Substitutions in a minibinder against an AhpC/TSA domain protein

The site posed the problem of covering greasy surface while still satisfying the polar groups scattered through it. The target, an alkyl hydroperoxide reductase subunit C/thiol-specific antioxidant domain-containing protein, offered a leucine-rich N-terminal stretch and a second patch mixing hydrophobic side chains with charged and hydrogen-bonding ones. The binder was a 64-residue miniprotein. All structures and binding effects described here were computed, and none was measured.

Target sequence: MKFRYLILALFLGLCIHANAQQPTLLPQFTFFKLDGKPFSNKDLTQSKPNLFILFDCTCEHCQRETKLLNENYAQFKNVNIYMITLDDAYIIPQFFNSYARGLNSKPNVTVLQDKKQMFIPAFLPKMYPAMYLYSPAAKLLAYNAGDGGIKKMIKTINKK

Starting binder: MVVYRGLTLEEARQLEEELEALGLKAYIFREPDGKSYLVYAIPASDPESERNLERFRRFLERHQ

Modelled complex:
Amino acid sequence: MKFRYLILALFLGLCIHANAQQPTLLPQFTFFKLDGKPFSNKDLTQSKPNLFILFDCTCEHCQRETKLLNENYAQFKNVNIYMITLDDAYIIPQFFNSYARGLNSKPNVTVLQDKKQMFIPAFLPKMYPAMYLYSPAAKLLAYNAGDGGIKKMIKTINKK
Amino acid sequence: MVVYRGLTLEEARQLEEELEALGLKAYIFREPDGKSYLVYAIPASDPESERNLERFRRFLERHQ
């Protein structure tokens, strides 16, 4: 025990501060649908904004924000929603059944697994949940980390 | 979030275990050189994990 923190410091890992700017242009990615089919940038439509939501099934704030998304779904009909998790597939249905029943069946909502661990190094989320609204031209319109993301996205979407 | 770089796989696995014990979500990635690893540490939006991440970051900064 005496050297847990000292050992980590001696491993010479470069500590990069968590203040790295989120990408202003949508990064390249390959995520996977729950049936195992890949989903990448080529599968995006270019007619609507794209909302990317990073969530963790055991994260309490993720559960609350996802519930709020479902309760306010009518305000999101004109955006595409991509809900991305690094969790194993077996816990994902339980998450939606518990916190947002029916949301994962909406025509503009796609649930994706980040099997290649591409989200975090590409999008640089500060904490769970993390939300990124990109325009149809793939430019970042809004970002939120932690609580309040759904409320912020509603405000941004309605600003037109 | 905090990033630790330049690790061997064994070092990355040990760091992941330590961060998870602190209540953080930690993820190991292979760096582009194919030979070393990095670890991202992300709070889960609860006060204890954020405080532990901040304490850990400050500890490392003081000893670098």
């Amino acid at each position: 025990m005496k050297f847990r923190y000292l050992i980590l410091a001696l491993f010479l890992g470069l500590c990069i501060h968590a203040n790295a700017q989120q990408p202003t242009l949508l990064p390249q990615f390959t995520f996977f649908k729950l049936d195992g089919k890949p989903f990448s940038n080529k599968d995006l439509t270019q007619s609507k904004p794209n909302l990317f939501i990073l969530f963790d099934c055991t994260c309490e704030h993720c559960q609350r924000e996802t519930k709020l998304l479902n309760e306010n779904y009518a305000q999101f009909k004109n955006v595409n929603i991509y809900m991305i998790t690094l969790d194993d597939a077996y816990i994902i249905p339980q998450f939606f059944n518990s916190y947002a029943r029916g949301l994962n069946s909406k025509p503009n909502v796609t649930v994706l697994q980040d099997k290649k661990q591409m989200f975090i190094p590409a999008f640089l989320p500060k904490m769970y949940p993390a939300m990124y609204l990109y325009s149809p031209a793939a430019k970042l319109l809004a970002y939120n980390a932690g609580d309040g993301g759904i409320k912020k996205m509603i405000k941004t979407i309605n600003k037109k | 979030m905090v990033v630790y770089r330049g690790l061997t796989l064994e070092e990355a696995r040990q760091l992941e275990e330590e961060l998870e014990a602190l209540g953080l979500k930690a993820y190991i990635f292979r760096e582009p050189d194919g030979k070393s690893y990095l670890v991202y540490a992300i709070p889960a939006s609860d006060p204890e994990s954020e405080r532990n991440l901040e304490r850990f970051r400050r500890f490392l900064e003081r000893h670098q």

Round 1. Binder Tyr4, a strand residue that grazed the target's Leu14 and Cys15, was changed to Met. Predicted affinity declined from the running best, then the starting design. The variant could not be placed reliably on the target. The old contacts were too faint to explain this, though a flat ring may have supported the strand better than a flexible chain.

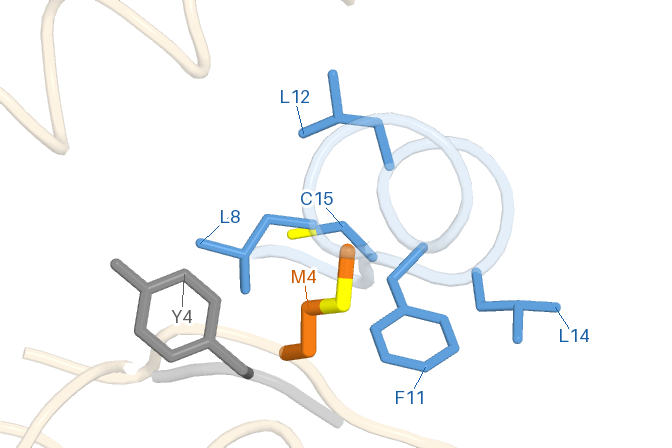
Tyr4 to Met near target Leu12, Leu14 and Cys15, with the old side chain in gray, the new one in orange and target residues in blue. Only one of the repeated predictions is pictured each time, with dashes for its possible hydrogen bonds; some don't hold up in repeat predictions, and the text doesn't count them.

Round 2. Ser45 to Thr altered a binder loop residue that lay against the target's His61 and hydrogen-bonded to it through the backbone. Modelled binding was down against the running best, and no trustworthy pose emerged. Threonine keeps the hydroxyl but adds a methyl branch, which may have crowded the site or strained the loop.

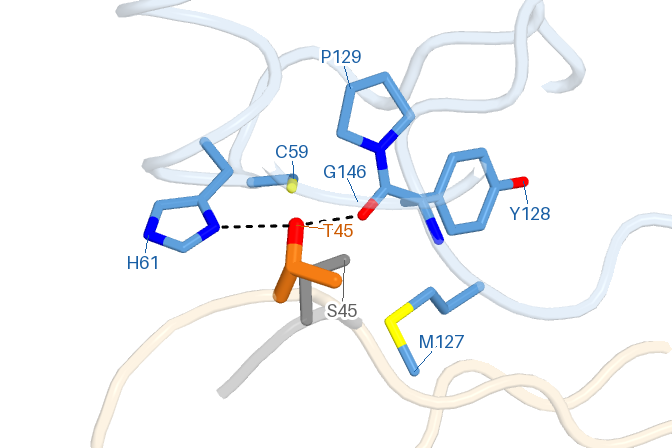
Ser45 to Thr with target Cys59, His61, Tyr128 and Gly146.

Round 3. Three binder substitutions came together: Met1 to Trp, Val2 to Tyr and Arg57 to Gln. Met1 had rested on the target's Leu124, while Val2 and Arg57 only brushed its Ile16 and Ala18, respectively. The predicted effect on binding was unfavorable. The arrangement of the complex became uncertain, and although two large rings may have overfilled the binder's N-terminus, no single substitution could be blamed.

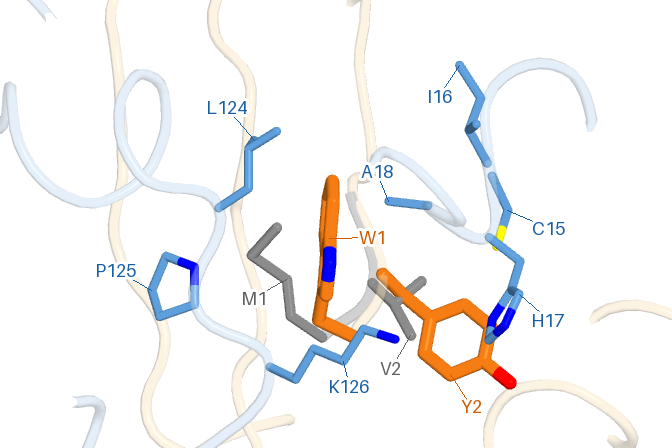
Met1 to Trp and Val2 to Tyr with target Ile16, Leu124 and Lys126.

Round 4. Val2 to Tyr was tried alone, at the binder strand position that skimmed the target's Ile16. This variant was predicted to bind less tightly than the running best. It too lacked a dependable pose, so the tyrosine could do harm unaided. Valine's branched side chain suits strands, and its role may have been mainly structural.

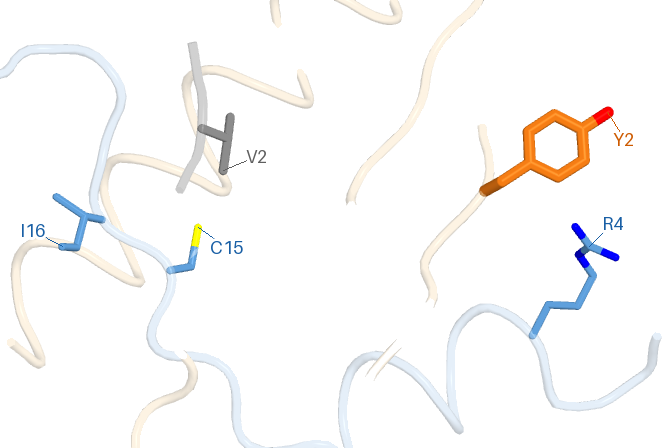
Val2 to Tyr, laid onto the earlier pose, with target Arg4, Cys15 and Ile16.

Round 5. The binder received Arg5 to Glu, Ser45 to Lys and Phe56 to Leu. Arg5 had lightly touched the target's Gly13 and Leu14, Ser45 had met its His61, and Phe56 had pressed against its Tyr5 and Leu8. All told, the variant was expected to bind more weakly. With no credible pose the causes could not be separated, but a long lysine at 45 and the lost ring at 56 were both plausible.

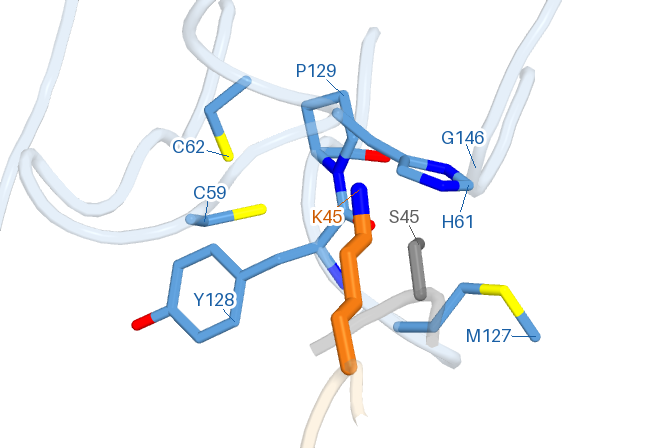
Ser45 to Lys, laid onto the earlier pose, with target Cys59, His61 and Tyr128.

Round 6. The binder substitutions were Leu22 to Ile, Lys25 to Val and Glu50 to Asp. Leu22 had grazed the target's Tyr5, and Glu50 had leaned on its Met127. Lys25 had formed a salt bridge with target Asp56, hydrogen-bonded to Thr58 and lain along Tyr128. With these substitutions, predicted binding went down, and the binder's placement was unresolved. Valine can supply neither of lysine's polar interactions, making it a likely but unproven contributor.

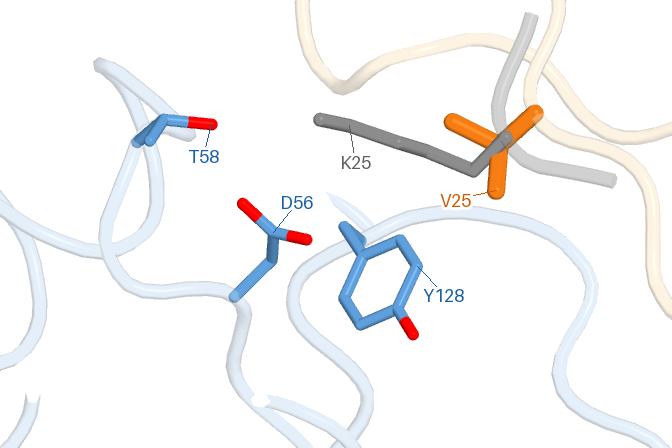
Lys25 to Val, laid onto the earlier pose, with target Asp56, Thr58 and Tyr128.

Round 7. Binder Tyr27 to Ile was combined with Ser45 to Ile and Phe59 to Val. Tyr27 had sat against the target's Leu86, Ile120 and Tyr128, hydrogen-bonding to the last, while Ser45 had contacted target His61 and Phe59 target Tyr5. Computed affinity fell from the running best. No convincing complex was modelled. Losing two rings and branching position 45 could each have contributed.

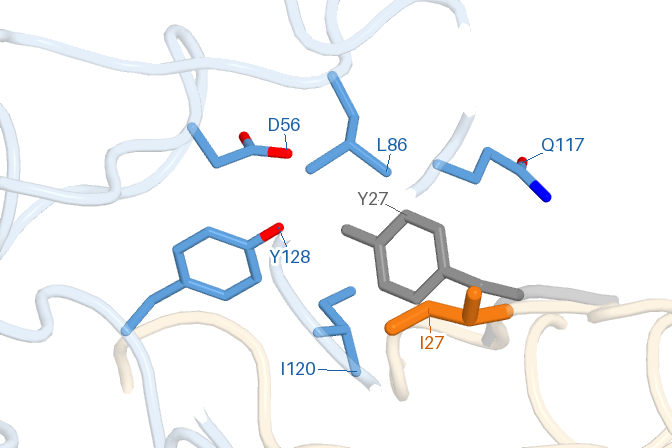
Tyr27 to Ile, laid onto the earlier pose, with target Leu86, Ile120 and Tyr128.

Round 8. The binder took Arg5 to Ile, Glu11 to Ala and Phe29 to Tyr. Arg5 had been at the fringe of the target's Gly13 and Leu14, Glu11 against its Phe11, and Phe29 against its Gln117 and Pro121. Predicted binding was up, and all three were carried into the new running best. Ile5 packed against target Cys15, while Ala11 made no lasting contact. Tyr29 kept the old ring's contacts and added a hydrogen bond to the backbone of target Gln117. That bond and the removal of two charges beside a greasy segment probably helped, though their shares were unknown.

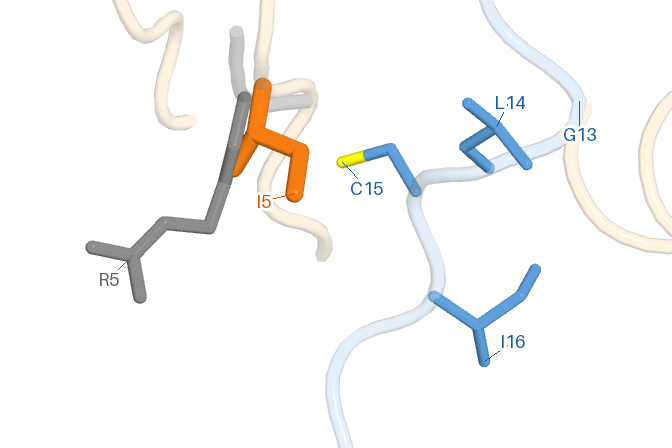
Arg5 to Ile with target Gly13, Leu14, Cys15 and Ile16.

Round 9. Leu15 to Ala, Ile42 to Phe and Ser45 to Lys were made in the binder. Leu15 had touched the target's Leu8, Ile42 had nestled among its Ile120, Met127 and Tyr128, and Ser45 had adjoined its His61. The computed call on binding was strongly unfavorable, with no reliable pose. The set plausibly stripped packing from one patch while overcrowding the other.

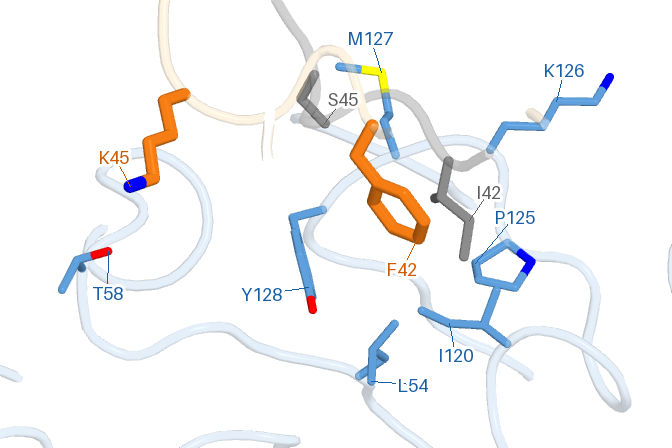
Ile42 to Phe and Ser45 to Lys with target Ile120, Met127 and Tyr128.

Round 10. The binder substitutions were Glu18 to Tyr, Tyr27 to Asn and Ala44 to Val. In the running best, Glu18 packed against and hydrogen-bonded to the target's Tyr5, Tyr27 spanned its Leu86, Ile120 and Tyr128, and Ala44 touched its Cys59. The variant was predicted to bind less tightly. Tyr18 met target Leu6 instead, and Val44 stayed on Cys59. Asn27 only skimmed the old partners and target Gln117, and the hydrogen bond to Tyr128 was gone. A small amide was probably a poor replacement for a ring on this hydrophobic surface.

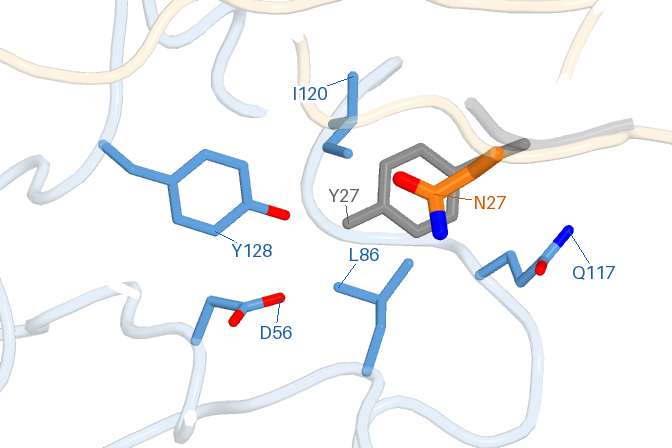
Tyr27 to Asn with target Leu86, Gln117, Ile120 and Tyr128.

Round 11. Ala44 to Val was made alone, in the binder loop beside the target's Cys59. All told, this variant was expected to bind more strongly, and it became the running best. Val44 kept the same partner, probably covering it more fully with two extra methyl groups. Elsewhere, binder Arg57 gained contact with target Cys15, and binder Phe59 lost contact with target Ala9. The decline in round 10 thus likely came from position 18, position 27 or both.

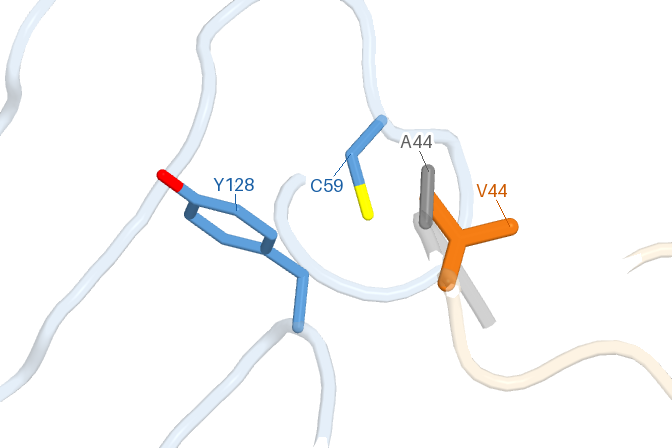
Ala44 to Val with target Cys59 and Tyr128.

Round 12. Leu15 to Met changed a residue in the binder's first helix that lay on the target's Leu8. Predicted binding stayed about where it was, and the substitution was not kept. Met15 met target Leu6 instead, while binder Met1, Glu18 and Leu22 picked up target Ile120, Leu6 and Phe3, respectively. One hydrophobic arrangement seemed to have been traded for a comparable one.

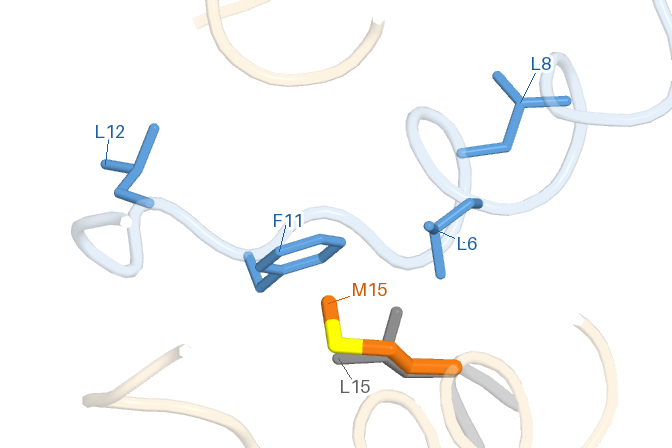
Leu15 to Met with target Leu6, Leu8, Phe11 and Leu12.

Round 13. Binder Glu18 to Gly came with Glu50 to Asp and Phe59 to Met. Glu18 had rested on the target's Tyr5 and Glu50 on its Met127, whereas Phe59 had no persistent partner in this design. Modelled affinity declined from the running best. Gly18 lost contact, Asp50 hardly reached Met127, and Met59 brushed target Leu10. Binder Met1 gained target Ile120, and binder Arg57 left target Cys15. The shorter side chains probably cost packing, and glycine may also have loosened the helix.

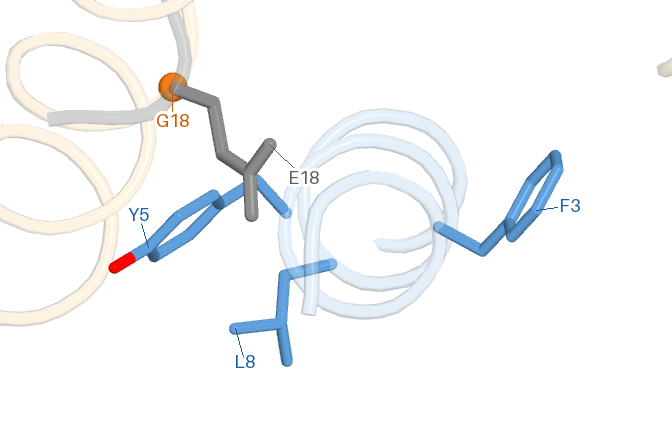
Glu18 to Gly with target Phe3, Tyr5 and Leu8.

Round 14. Leu22 to Asn replaced a residue in the binder's first helix that held no regular contact with the target. Predicted binding was sharply down against the running best. Asn22 found no partner either, and the binder adopted a different pose. Direct contacts did not explain the result. Leucine may have supported the binder's own fold in a way that polar, helix-disfavoring asparagine could not.

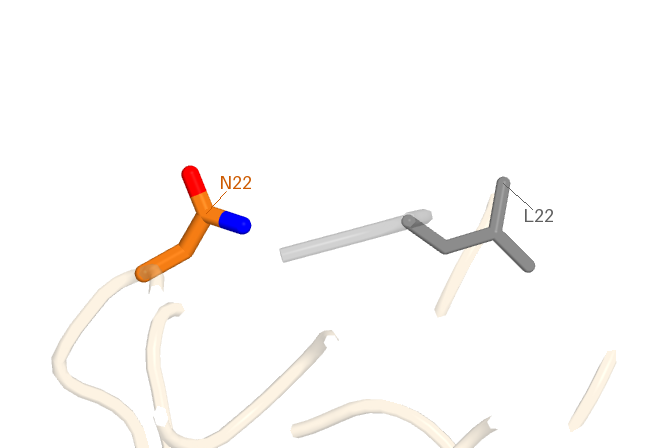
Leu22 to Asn, with the old binder laid onto the new pose and no target residue close enough to be drawn.

Round 15. The binder received Leu24 to Ile, Glu50 to Leu and Leu60 to Ile. Leu24 had no consistent target contact, Glu50 lay on the target's Met127, and Leu60 lay on its Leu12. The predicted effect on binding was favorable, and all three entered the running best. Ile24 remained out of contact, Leu50 kept Met127, and Ile60 reached both Ala9 and Leu12 of the target. Binder Val44 gained target Tyr128, while binder Arg57 lost target Cys15. Leucine should suit a methionine neighbor better than either acid did, but no substitution here was tested alone.

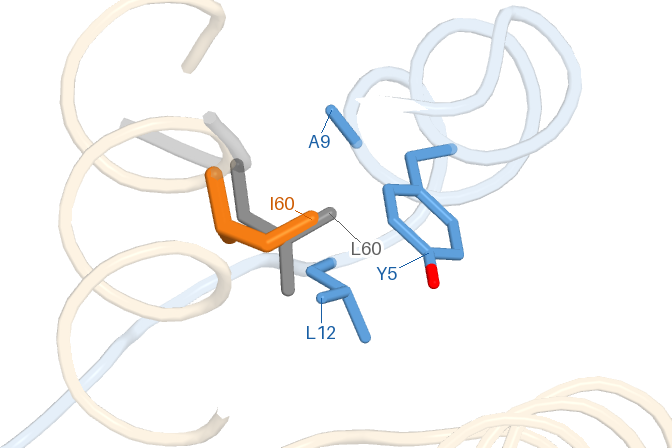
Leu60 to Ile with target Tyr5, Ala9 and Leu12.

Round 16. Leu15 to Met, Glu18 to Arg and Pro47 to Arg were made in the binder. Leu15 now touched the target's Leu12, and Glu18 lay against its Arg4, Tyr5 and Leu8, forming a salt bridge with Arg4. Pro47 had no regular partner. The variant was predicted to bind less tightly than the running best. None of the new residues held a contact, and the pose shifted, parting binder Met1, Leu7 and Gln14 from target Leu124, Leu12 and Leu8, respectively. Repulsion between Arg18 and target Arg4 may have encouraged the shift without necessarily causing the decline.

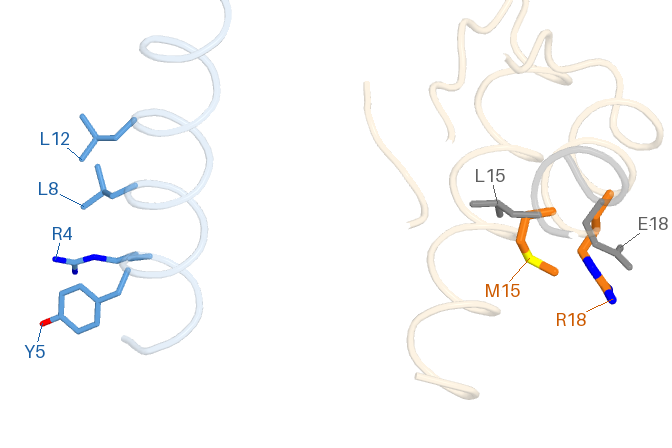
Glu18 to Arg and Leu15 to Met with target Arg4, Tyr5, Leu8 and Leu12.

Round 17. Binder Gly6 to Ile accompanied Glu18 to Arg and Pro47 to Arg. Of the old residues, only Glu18 had steadily engaged the target, at Arg4, Tyr5 and Leu8. All told, the variant was expected to bind about as well as the running best, and it was not kept. Ile6 grazed target Leu10, and neither arginine found a partner. The pose shifted again, with binder Gln14 leaving target Leu8 and binder Phe56 and Phe59 leaving target Tyr5. The salt bridge therefore appeared dispensable. Either Met15 had hurt in round 16 or Ile6 compensated here, and the contacts did not settle which.

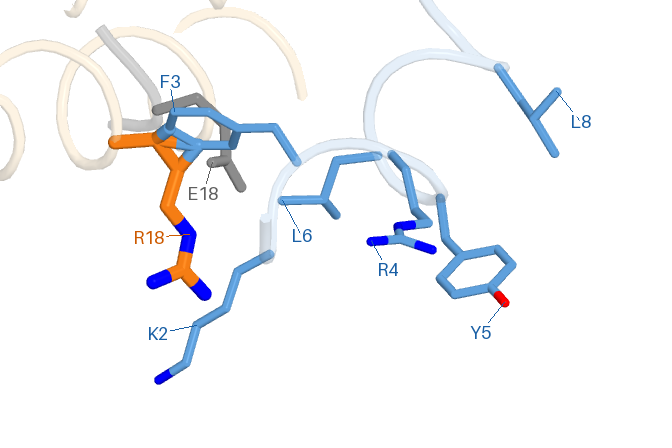
Glu18 to Arg with target Arg4, Tyr5, Leu6 and Leu8.

Round 18. The binder substitutions were Leu15 to Met, Ile42 to Lys and Arg55 to Asp. Leu15 had contacted the target's Leu12, Ile42 its Ile120, Met127 and Tyr128, and Arg55 had just reached its Met1. With these substitutions, predicted binding went down steeply, and no pose could be assigned with confidence. A charge driven into the hydrophobic cluster at position 42 was the likeliest cause, although it was not isolated.

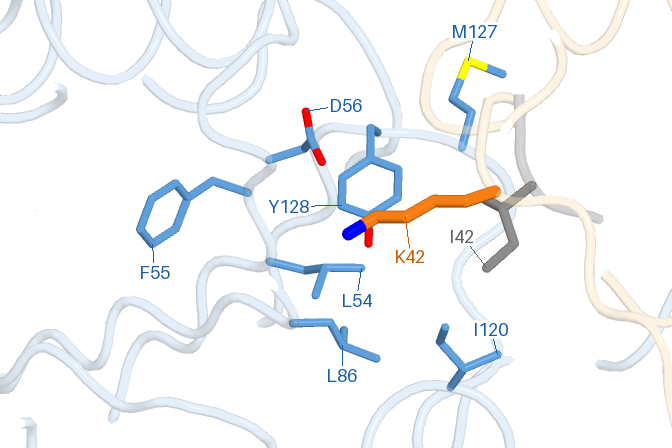
Ile42 to Lys, laid onto the earlier pose, with target Ile120, Met127 and Tyr128.

The best design overall came from round 15. It carried Arg5 to Ile, Glu11 to Ala, Leu24 to Ile, Phe29 to Tyr, Ala44 to Val, Glu50 to Leu and Leu60 to Ile. It was predicted to bind far better than the starting design, with a confidently modelled interface.

Final binder: MVVYIGLTLEAARQLEEELEALGIKAYIYREPDGKSYLVYAIPVSDPESLRNLERFRRFIERHQ

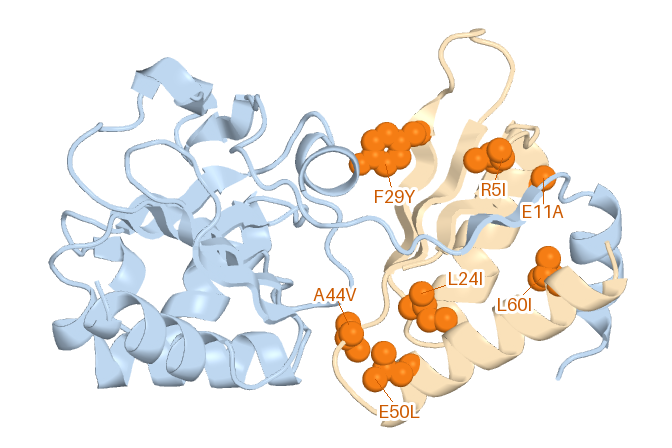
The final complex, with the target in pale blue, the binder in pale orange and side chains that differ from the start as orange spheres.

On the patch around the target's Ile120, Met127 and Tyr128, the predictions favored close hydrophobic packing with a few well-placed polar groups. That meant tyrosines at binder positions 27 and 29, each supplying a ring and a hydrogen bond, a branched aliphatic residue at 42, and leucine at 50 against target Met127. Binder Lys25 paired with target Asp56 and Thr58. Valine at 44, against target Cys59, gave the only gain traced to a single substitution, while position 45 fared best as a small serine beside target His61.

Along the target's N-terminal stretch, the predictions favored a mostly nonpolar face. Binder Val3 and Ile5 paired their backbones with target Ile16 and Leu14, while binder Tyr4, Leu15, Phe56, Phe59 and Ile60 covered the region from target Tyr5 to Cys15. Binder Glu18 offered a useful but apparently optional partner for target Arg4.

The predictions argued against enlarging binder position 45 and against replacing Val2 with tyrosine, Tyr4 with methionine or Leu22 with asparagine, even though those last three residues had little target contact when tested. On weaker evidence from combined substitutions, they also disfavored removing the ring at 27, placing a ring or charge at 42, and shortening position 50 to aspartate.